Designing an antibody against a polar surface of CutA

A surface crowded with charges and amides is already well served by water, so a binder has to replace each hydrogen bond it displaces. That was the problem on the bacterial divalent-cation tolerance protein CutA, where the site combined polar helices, a few aromatic side chains and exposed loop backbone. All structures and outcomes here came from computational prediction, and none was tested experimentally.

Target sequence: MKSSEKLCWVYMTAGSLEEAKNIGQKLVEQNLAACVNLLENMTSIYKWEDKLEEGQEVVMIAKTRKTLMPKLIEVVKSHHGYDCPCILELPIQGGNPDFLKWILGETDVKYNPPI

Starting antibody Fv: VH: EVQLVQSGAEVKKPGASVKVSCKASGYSFTRYKMYWVRQAPGQGLEWIGEIRTRSGETNFNEKFKSRATLTVDTSTSTAYLELSSLRSEDTAVYYCARRIFLDYWGQGTLVTVSS VL: DIQMTQSPSSLSASVGDRVTITCKASQNIYSFLAWFQQKPGKAPKGLIYSAKYLLSGVPSRFSGSGSGTDFTLTISSLQPEDFATYYCQQNDDGRFTFGQGTKVEIK

This is the structural model for those sequences.
């Protein structure tokens, strides 16, 4: 598989469903992801100022090309309310060939964005 | 409960500087950016800029970039806007806000610039 | 910079009327437009994000539509509490640009 055809999941989190929908829609509309799955009711556990804390978040999973990751990260960071948003690349090693081809087709950059 | 409590009203002379504080409570301060918006009397809303609360990295409306400074003190969960070289047209209510859709707002700080 | 132009700048309407406010962007902003409501002496309140989705707690009489450069906010049956100033705001470029506002007054 050509390096331009390497695919990945992008694991992200958002502070609310509204934020997750906004970012997910931006990624799909700009062809930076083929789709974005949103999973509500995620409980995060972390430490802050030496206290164990618990919060509610939304999980976001995008499917895209590895070559689009720098732009995807830039877009998510600028549209995210978090100071340091979780944006993690997970390689796709394989899967249903028809679905993998669909991801490639939806992320094929055919239009130069307006400047 | 998320709260953003701003410092009290200020009266300044042209050429002076003002520093408005925004104290956050009810959430992990360093997880979210802080946004600043102002509104002159009888006028619309004007975005000033944003700051990443952990790194201190800022993004400004070009109109304010030369005169505005955004800072944070993570030990007190407080964000600051400093605006220098004040003019009468800087008379406005200054707001801090937390989320990308500006859903969590401070109560506003009136800054009056008059000779 | 992206310019946001609202129309009308003000309107008068009666309770129960259908009200439509428009917002035009100077360039394609896709669907990255929010609507805000502001009452005198209060901070603005978010209504709609991504052109069409209602924020939590916003009544279903509010709706938004549009993409690209042309957007509308509709109030299907105006209520007494809806007399306020409404602002659109783009957030496509990581910078916020507000429209000039539309004041909705009682007729």
């Amino acid at each position: 598989m050509k390096s331009s055809e390497k695919l990945c999941w992008v694991y992200m989190t958002a502070g609310s469903l509204e934020e997750a929908k906004n970012i997910g829609q931006k990624l799909v509309e700009q062809n930076l992801a083929a789709c974005v799955n949103l999973l509500e009711n995620m409980t995060s556990i972390y430490k802050w100022e030496d206290k164990l804390e618990e919060g509610q978040e939304v999980v976001m999973i995008a499917k895209t090309r590895k070559t689009l990751m720098p732009k995807l990260i830039e877009v998510v960071k600028s549209h995210h309310g978090y100071d340091c948003p979780c944006i993690l690349e997970l390689p796709i090693q394989g899967g249903n060939p028809d679905f993998l081809k669909w991801i490639l087709g939806e992320t094929d950059v055919k239009y130069n964005p307006p400047i | 409960e998320v709260q953003l409590v701003q410092s009290g009203a200020e009266v300044k002379k042209p050429g002076a500087s003002v520093k408005v504080s925004c104290k956050a409570s009810g959430y992990s301060f360093t997880r979210y950016k802080m946004y600043w918006v102002r509104q002159a009397p009888g006028q619309g809303l004007e975005w000033i800029g944003e700051i990443r609360t952990r790194s201190g990295e800022t993004n400004f409306n070009e109109k304010f970039k030369s005169r505005a400074t955004l800072t944070v003190d993570t030990s007190t969960s407080t964000a600051y806007l400093e605006l220098s070289s004040l003019r009468s047209e800087d008379t406005a209510v200054y707001y801090c806000a937390r989320r990308i859709f500006l859903d969590y707002w401070g109560q506003g700080t009136l800054v009056t610039v008059s000779s | 910079d992206i310019q946001m132009t609202q129309s009308p700048s003000s309107l008068s309407a009666s309770v129960g009327d259908r009200v439509t406010i428009t917002c035009k962007a100077s360039q394609n902003i896709y669907s990255f437009l929010a609507w805000f409501q502001q009452k005198p002496g209060k901070a603005p309140k978010g209504l709609i994000y991504s052109a069409k989705y209602l924020l939590s707690g916003v009544p279903s009489r509010f709706s938004g539509s549009g993409s690209g450069t042309d957007f509308t906010l509709t109030i299907s049956s105006l209520q007494p509490e809806d007399f306020a100033t409404y602002y659109c705001q783009q957030n496509d470029d990581g910078r916020f640009t507000f429209g000039q506002g539309t004041k909705v007054e009682i007729k």

HC and LC mark the antibody's heavy and light chains, each numbered sequentially, and residues without a prefix belong to CutA. Each step was compared with the reference, the best design up to that point.

The first step was HC R31L + HC S55L. The arginine lay against Y46 and Y82 and formed a salt bridge with E57, while the serine grazed D83. Predicted affinity was essentially unchanged. HC L31 kept the backbone hydrogen bond to D83 and met W48, and HC L55 settled against D83, so new contacts may have offset the lost salt bridge.

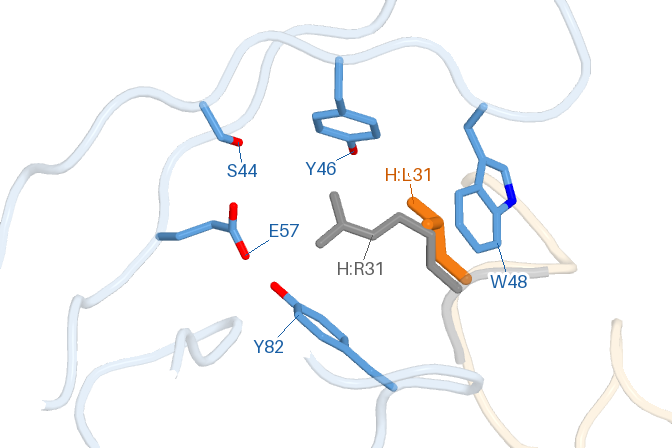
HC R31L near Y46, W48, E57 and Y82, with the old side chain gray, the new one orange and target residues blue. Dashes in these pictures mark polar contacts in a single prediction; the description keeps to bonds found in a majority of the models.

Next came HC Y32L + HC K33T. The tyrosine rested on Y82, and the lysine hydrogen-bonded to the backbone of K77, H80 and G81. The pair was computed to be highly unfavorable. The binder could no longer be placed reliably. Threonine probably lacked the reach for that backbone, though either mutation could have been responsible.

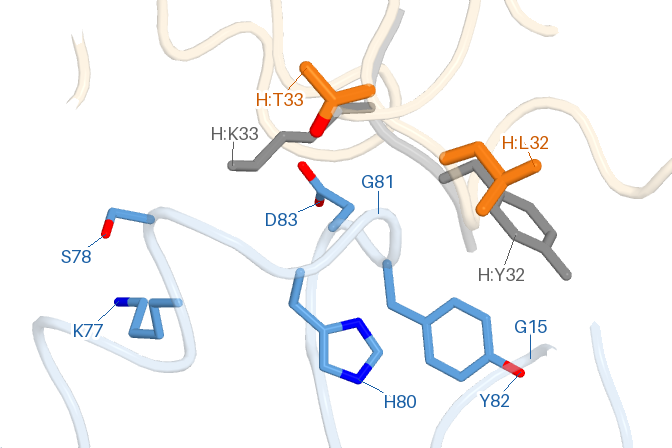
HC Y32L + HC K33T with K77, H80, G81 and Y82.

LC D92Y replaced an aspartate that held K26 through a salt bridge and a backbone hydrogen bond. It came out behind in the prediction. The tyrosine only brushed Q30 and H79, apparently a poor trade in this setting, even though LC N91 picked up K26.

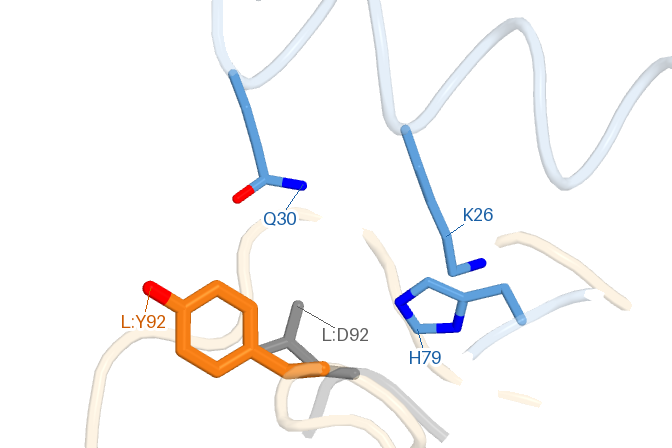
LC D92Y beside K26, Q30 and H79.

HC K33R returned to the lysine bonded to the backbone of K77, H80 and G81. The calculation showed no real preference. Arginine reached the backbone of K77, S78 and H80, suggesting that either long, positive donor could serve these carbonyls.

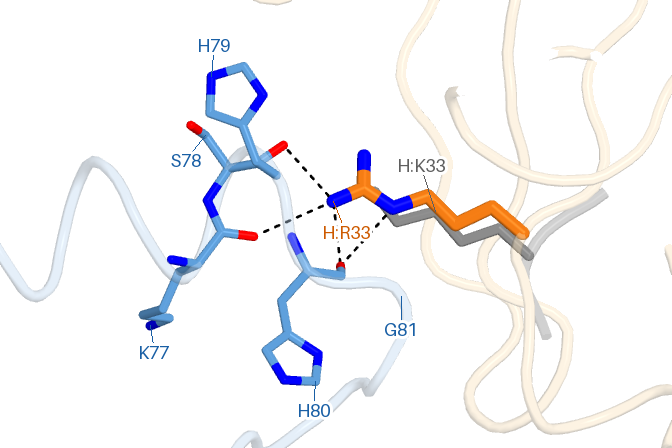
HC K33R near K77, S78, H80 and G81, with the old binder laid onto the new pose.

HC R52G removed an arginine that hydrogen-bonded to the backbone of K77 and D83. The variant was predicted to bind more tightly and became the reference. Glycine hardly met D83, so contacts did not explain the gain. Perhaps it relieved crowding beside HC K33, which also reached K77.

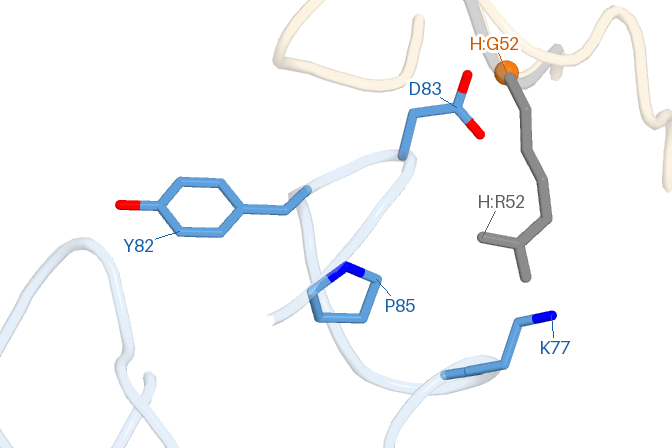
HC R52G with K77, Y82 and D83.

In HC R31P, the outgoing arginine touched Y46, W48, Y82, E57 and the D83 backbone. Predicted affinity was much lower. Proline kept Y82 and the backbone bond but lost the rest. Since leucine had given up E57 without a net cost, albeit in a pair, proline's rigid ring may also have distorted the loop.

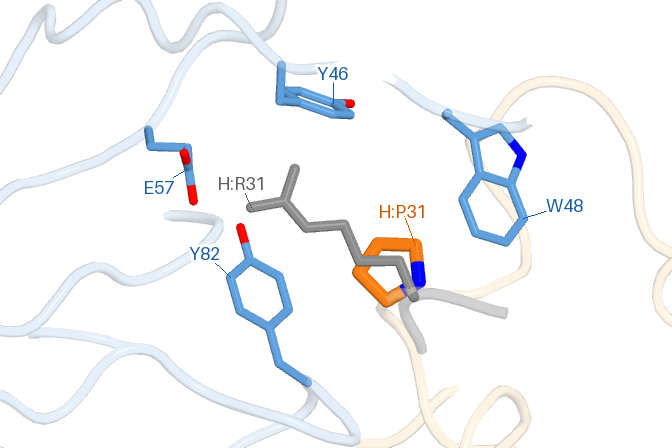
HC R31P among Y46, W48, E57 and Y82.

HC S28T added a methyl group to a serine hydrogen-bonded to E53. It came out level with the reference. Threonine kept that bond and touched W48, a contact seemingly too peripheral to matter.

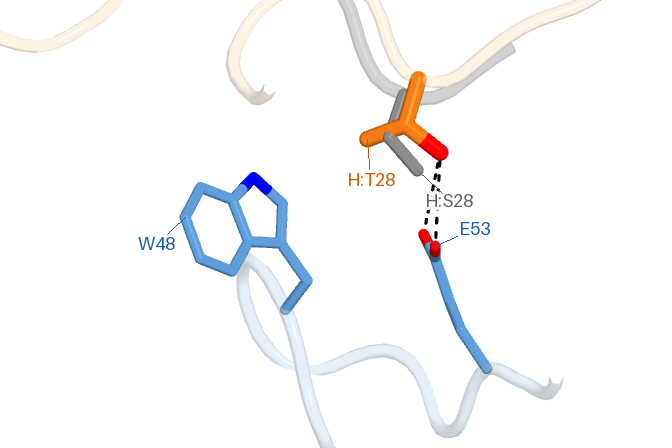
HC S28T next to W48 and E53.

LC Y30L + LC D92Y changed a tyrosine now only skimming E29 and Q30, along with the aspartate paired with K26. The computed result was a tie. Leucine leaned on E29, while LC Y92 found no lasting partner. The leucine may have compensated, or the salt bridge may have mattered less in this reference.

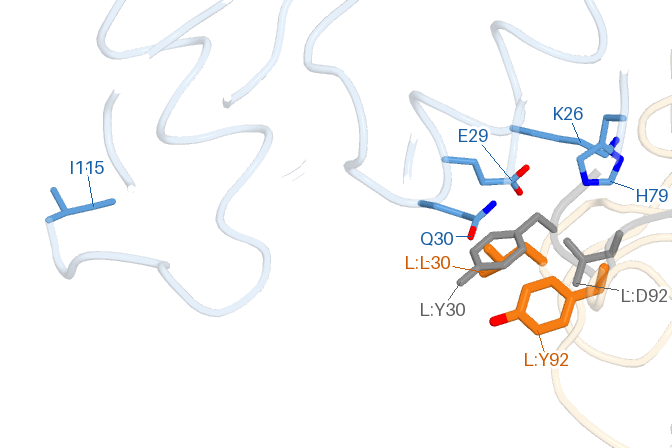
LC Y30L + LC D92Y with K26, E29, Q30 and H79.

HC I100G + LC N91D altered two neighbors of H79: the isoleucine grazed it, and the asparagine bonded to it through the backbone. The calculation favored the pair, and both were carried forward. LC D91 kept that bond and nestled against H79, HC R99 switched from S16 to the S78 backbone, and LC D92 released K26. Removing bulk may have let the loops reseat, but neither mutation was tested alone.

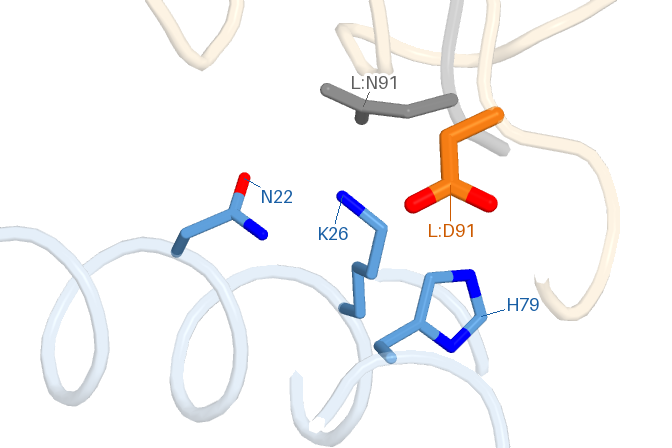
LC N91D near N22, K26 and H79.

The next step, HC G100N + LC Y49D, replaced a glycine lightly touching E19 and G81 and a framework tyrosine covering E18 and N22. This design was predicted to bind far more weakly. LC D49 hydrogen-bonded to N22 but lost E18, and HC N100 only skimmed E19. A carboxylate near E18 could have been repelled, or asparagine could have strained the loop.

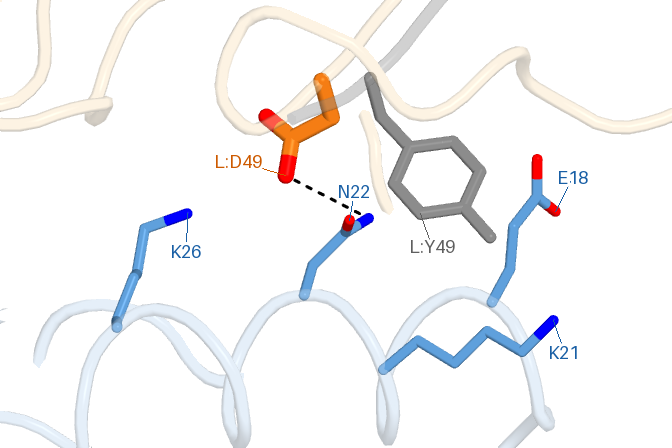
LC Y49D with E18, K21, N22 and K26.

HC Y32F + LC D91S changed the tyrosine on Y82 and the aspartate against H79. Predicted affinity held steady. Phenylalanine still met Y82, serine retained the backbone bond to H79, and LC D92 regained K26. Neither the tyrosine's hydroxyl nor the aspartate's charge appeared essential.

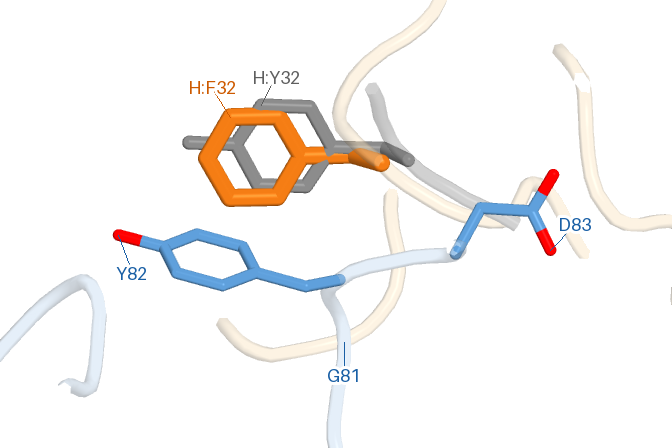
HC Y32F beside G81, Y82 and D83.

LC D93E lengthened an aspartate in faint contact with K71, V75, S78 and H79. The mutation was computed to be neutral. Glutamate formed a salt bridge with K71 but also approached E74, so attraction and repulsion probably cancelled.

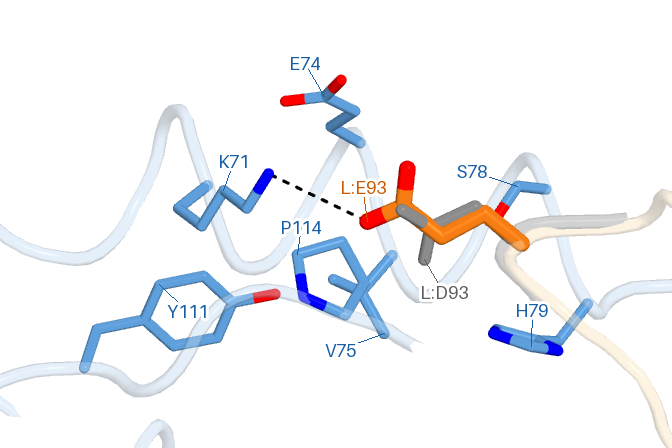
LC D93E near K71, E74, S78 and H79.

HC F101V shrank a phenylalanine lying against E18, E19 and N22. It came out ahead in the prediction and joined the reference. Valine kept the same partners, while HC L102 gained S16 and E18. The smaller side chain likely let the loop sit closer to this polar helix.

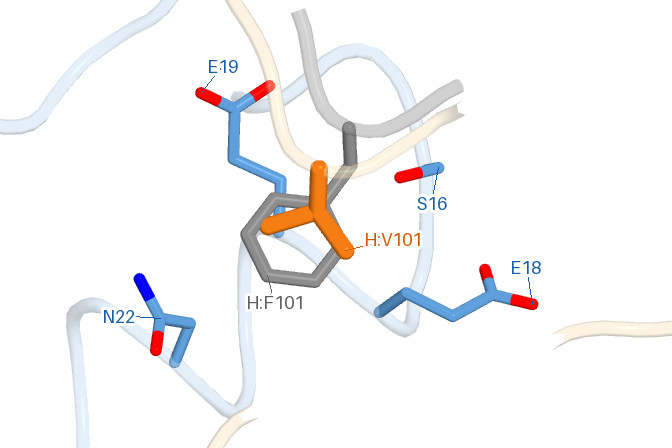
HC F101V with S16, E18, E19 and N22.

HC G52E put a side chain back on the glycine at the edge of D83. The calculation strongly disfavored it. Glutamate pressed against D83, and HC S55 lost its hydrogen bonds there. Like-charge repulsion probably added to the crowding suspected with arginine.

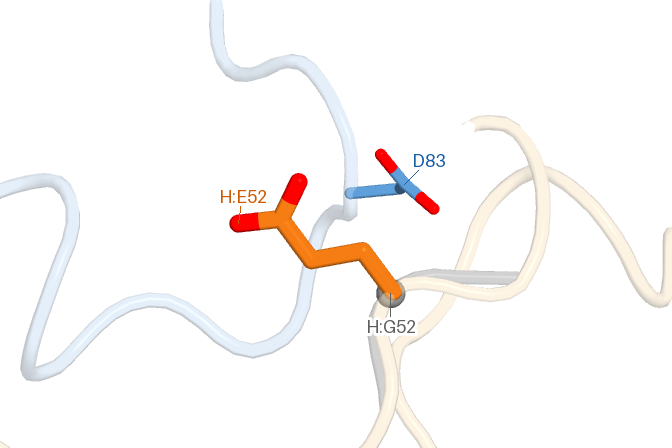
HC G52E next to D83.

HC R99G removed an arginine that lay on G81 and bonded to the S78 backbone. Predicted affinity was lower. Glycine retained only a trace of G81 contact, and HC L102 left S16 and E18, suggesting that the arginine had helped anchor the whole loop.

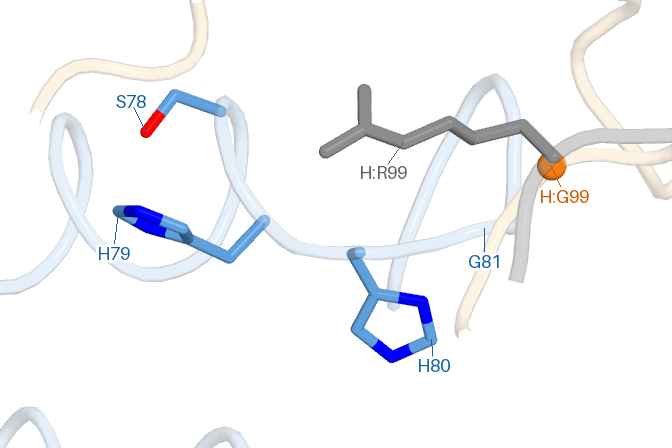
HC R99G with S78, H79, H80 and G81.

LC S31P replaced a serine that held E29 through both backbone and side chain. It was computed to be unfavorable. Proline merely rested against E29, and having neither an amide hydrogen nor a hydroxyl, it probably left the carboxylate poorly satisfied.

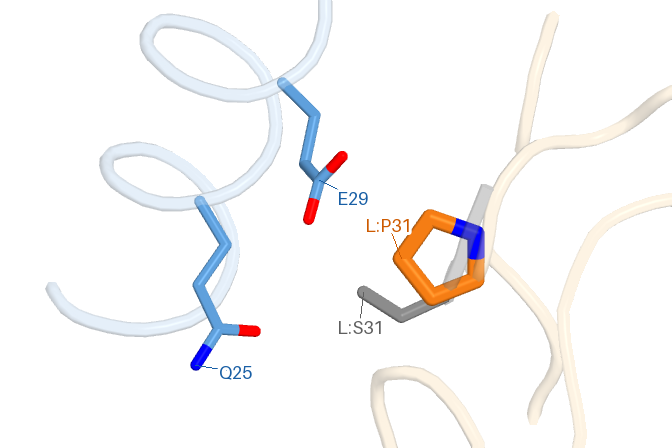
LC S31P beside Q25 and E29.

The best design overall carried HC R52G + HC I100G + HC F101V + LC N91D. It came out far ahead of the start in the prediction, with a confidently modelled interface.

Final sequence: VH: EVQLVQSGAEVKKPGASVKVSCKASGYSFTRYKMYWVRQAPGQGLEWIGEIGTRSGETNFNEKFKSRATLTVDTSTSTAYLELSSLRSEDTAVYYCARRGVLDYWGQGTLVTVSS VL: DIQMTQSPSSLSASVGDRVTITCKASQNIYSFLAWFQQKPGKAPKGLIYSAKYLLSGVPSRFSGSGSGTDFTLTISSLQPEDFATYYCQQDDDGRFTFGQGTKVEIK

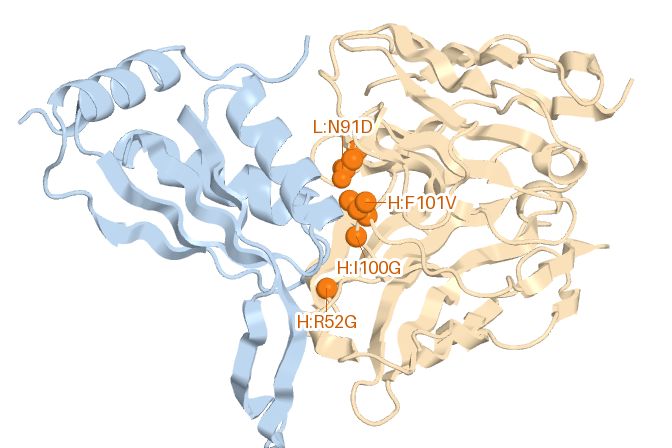
The whole final complex, with CutA pale blue, the binder pale orange and side chains that differ from the start as orange spheres.

The predictions favored long, positive donors for the target backbone from K77 to G81: lysine or arginine at HC 33 and arginine at HC 99. Around Y82 and D83, the interface rested on HC R31, an aromatic ring at HC 32 and backbone bonds from HC 53 to 55. Along the helix, the preferred design had valine at HC 101, tyrosine at LC 49 and a hydrogen-bond donor at LC 31 for E29.

The calculations also favored room to fit, with glycine at HC 52 and, less certainly, at HC 100, whereas an added salt bridge at the rim brought no gain. They argued against proline at HC 31 or LC 31, against an acidic side chain facing D83, and probably against one near E18.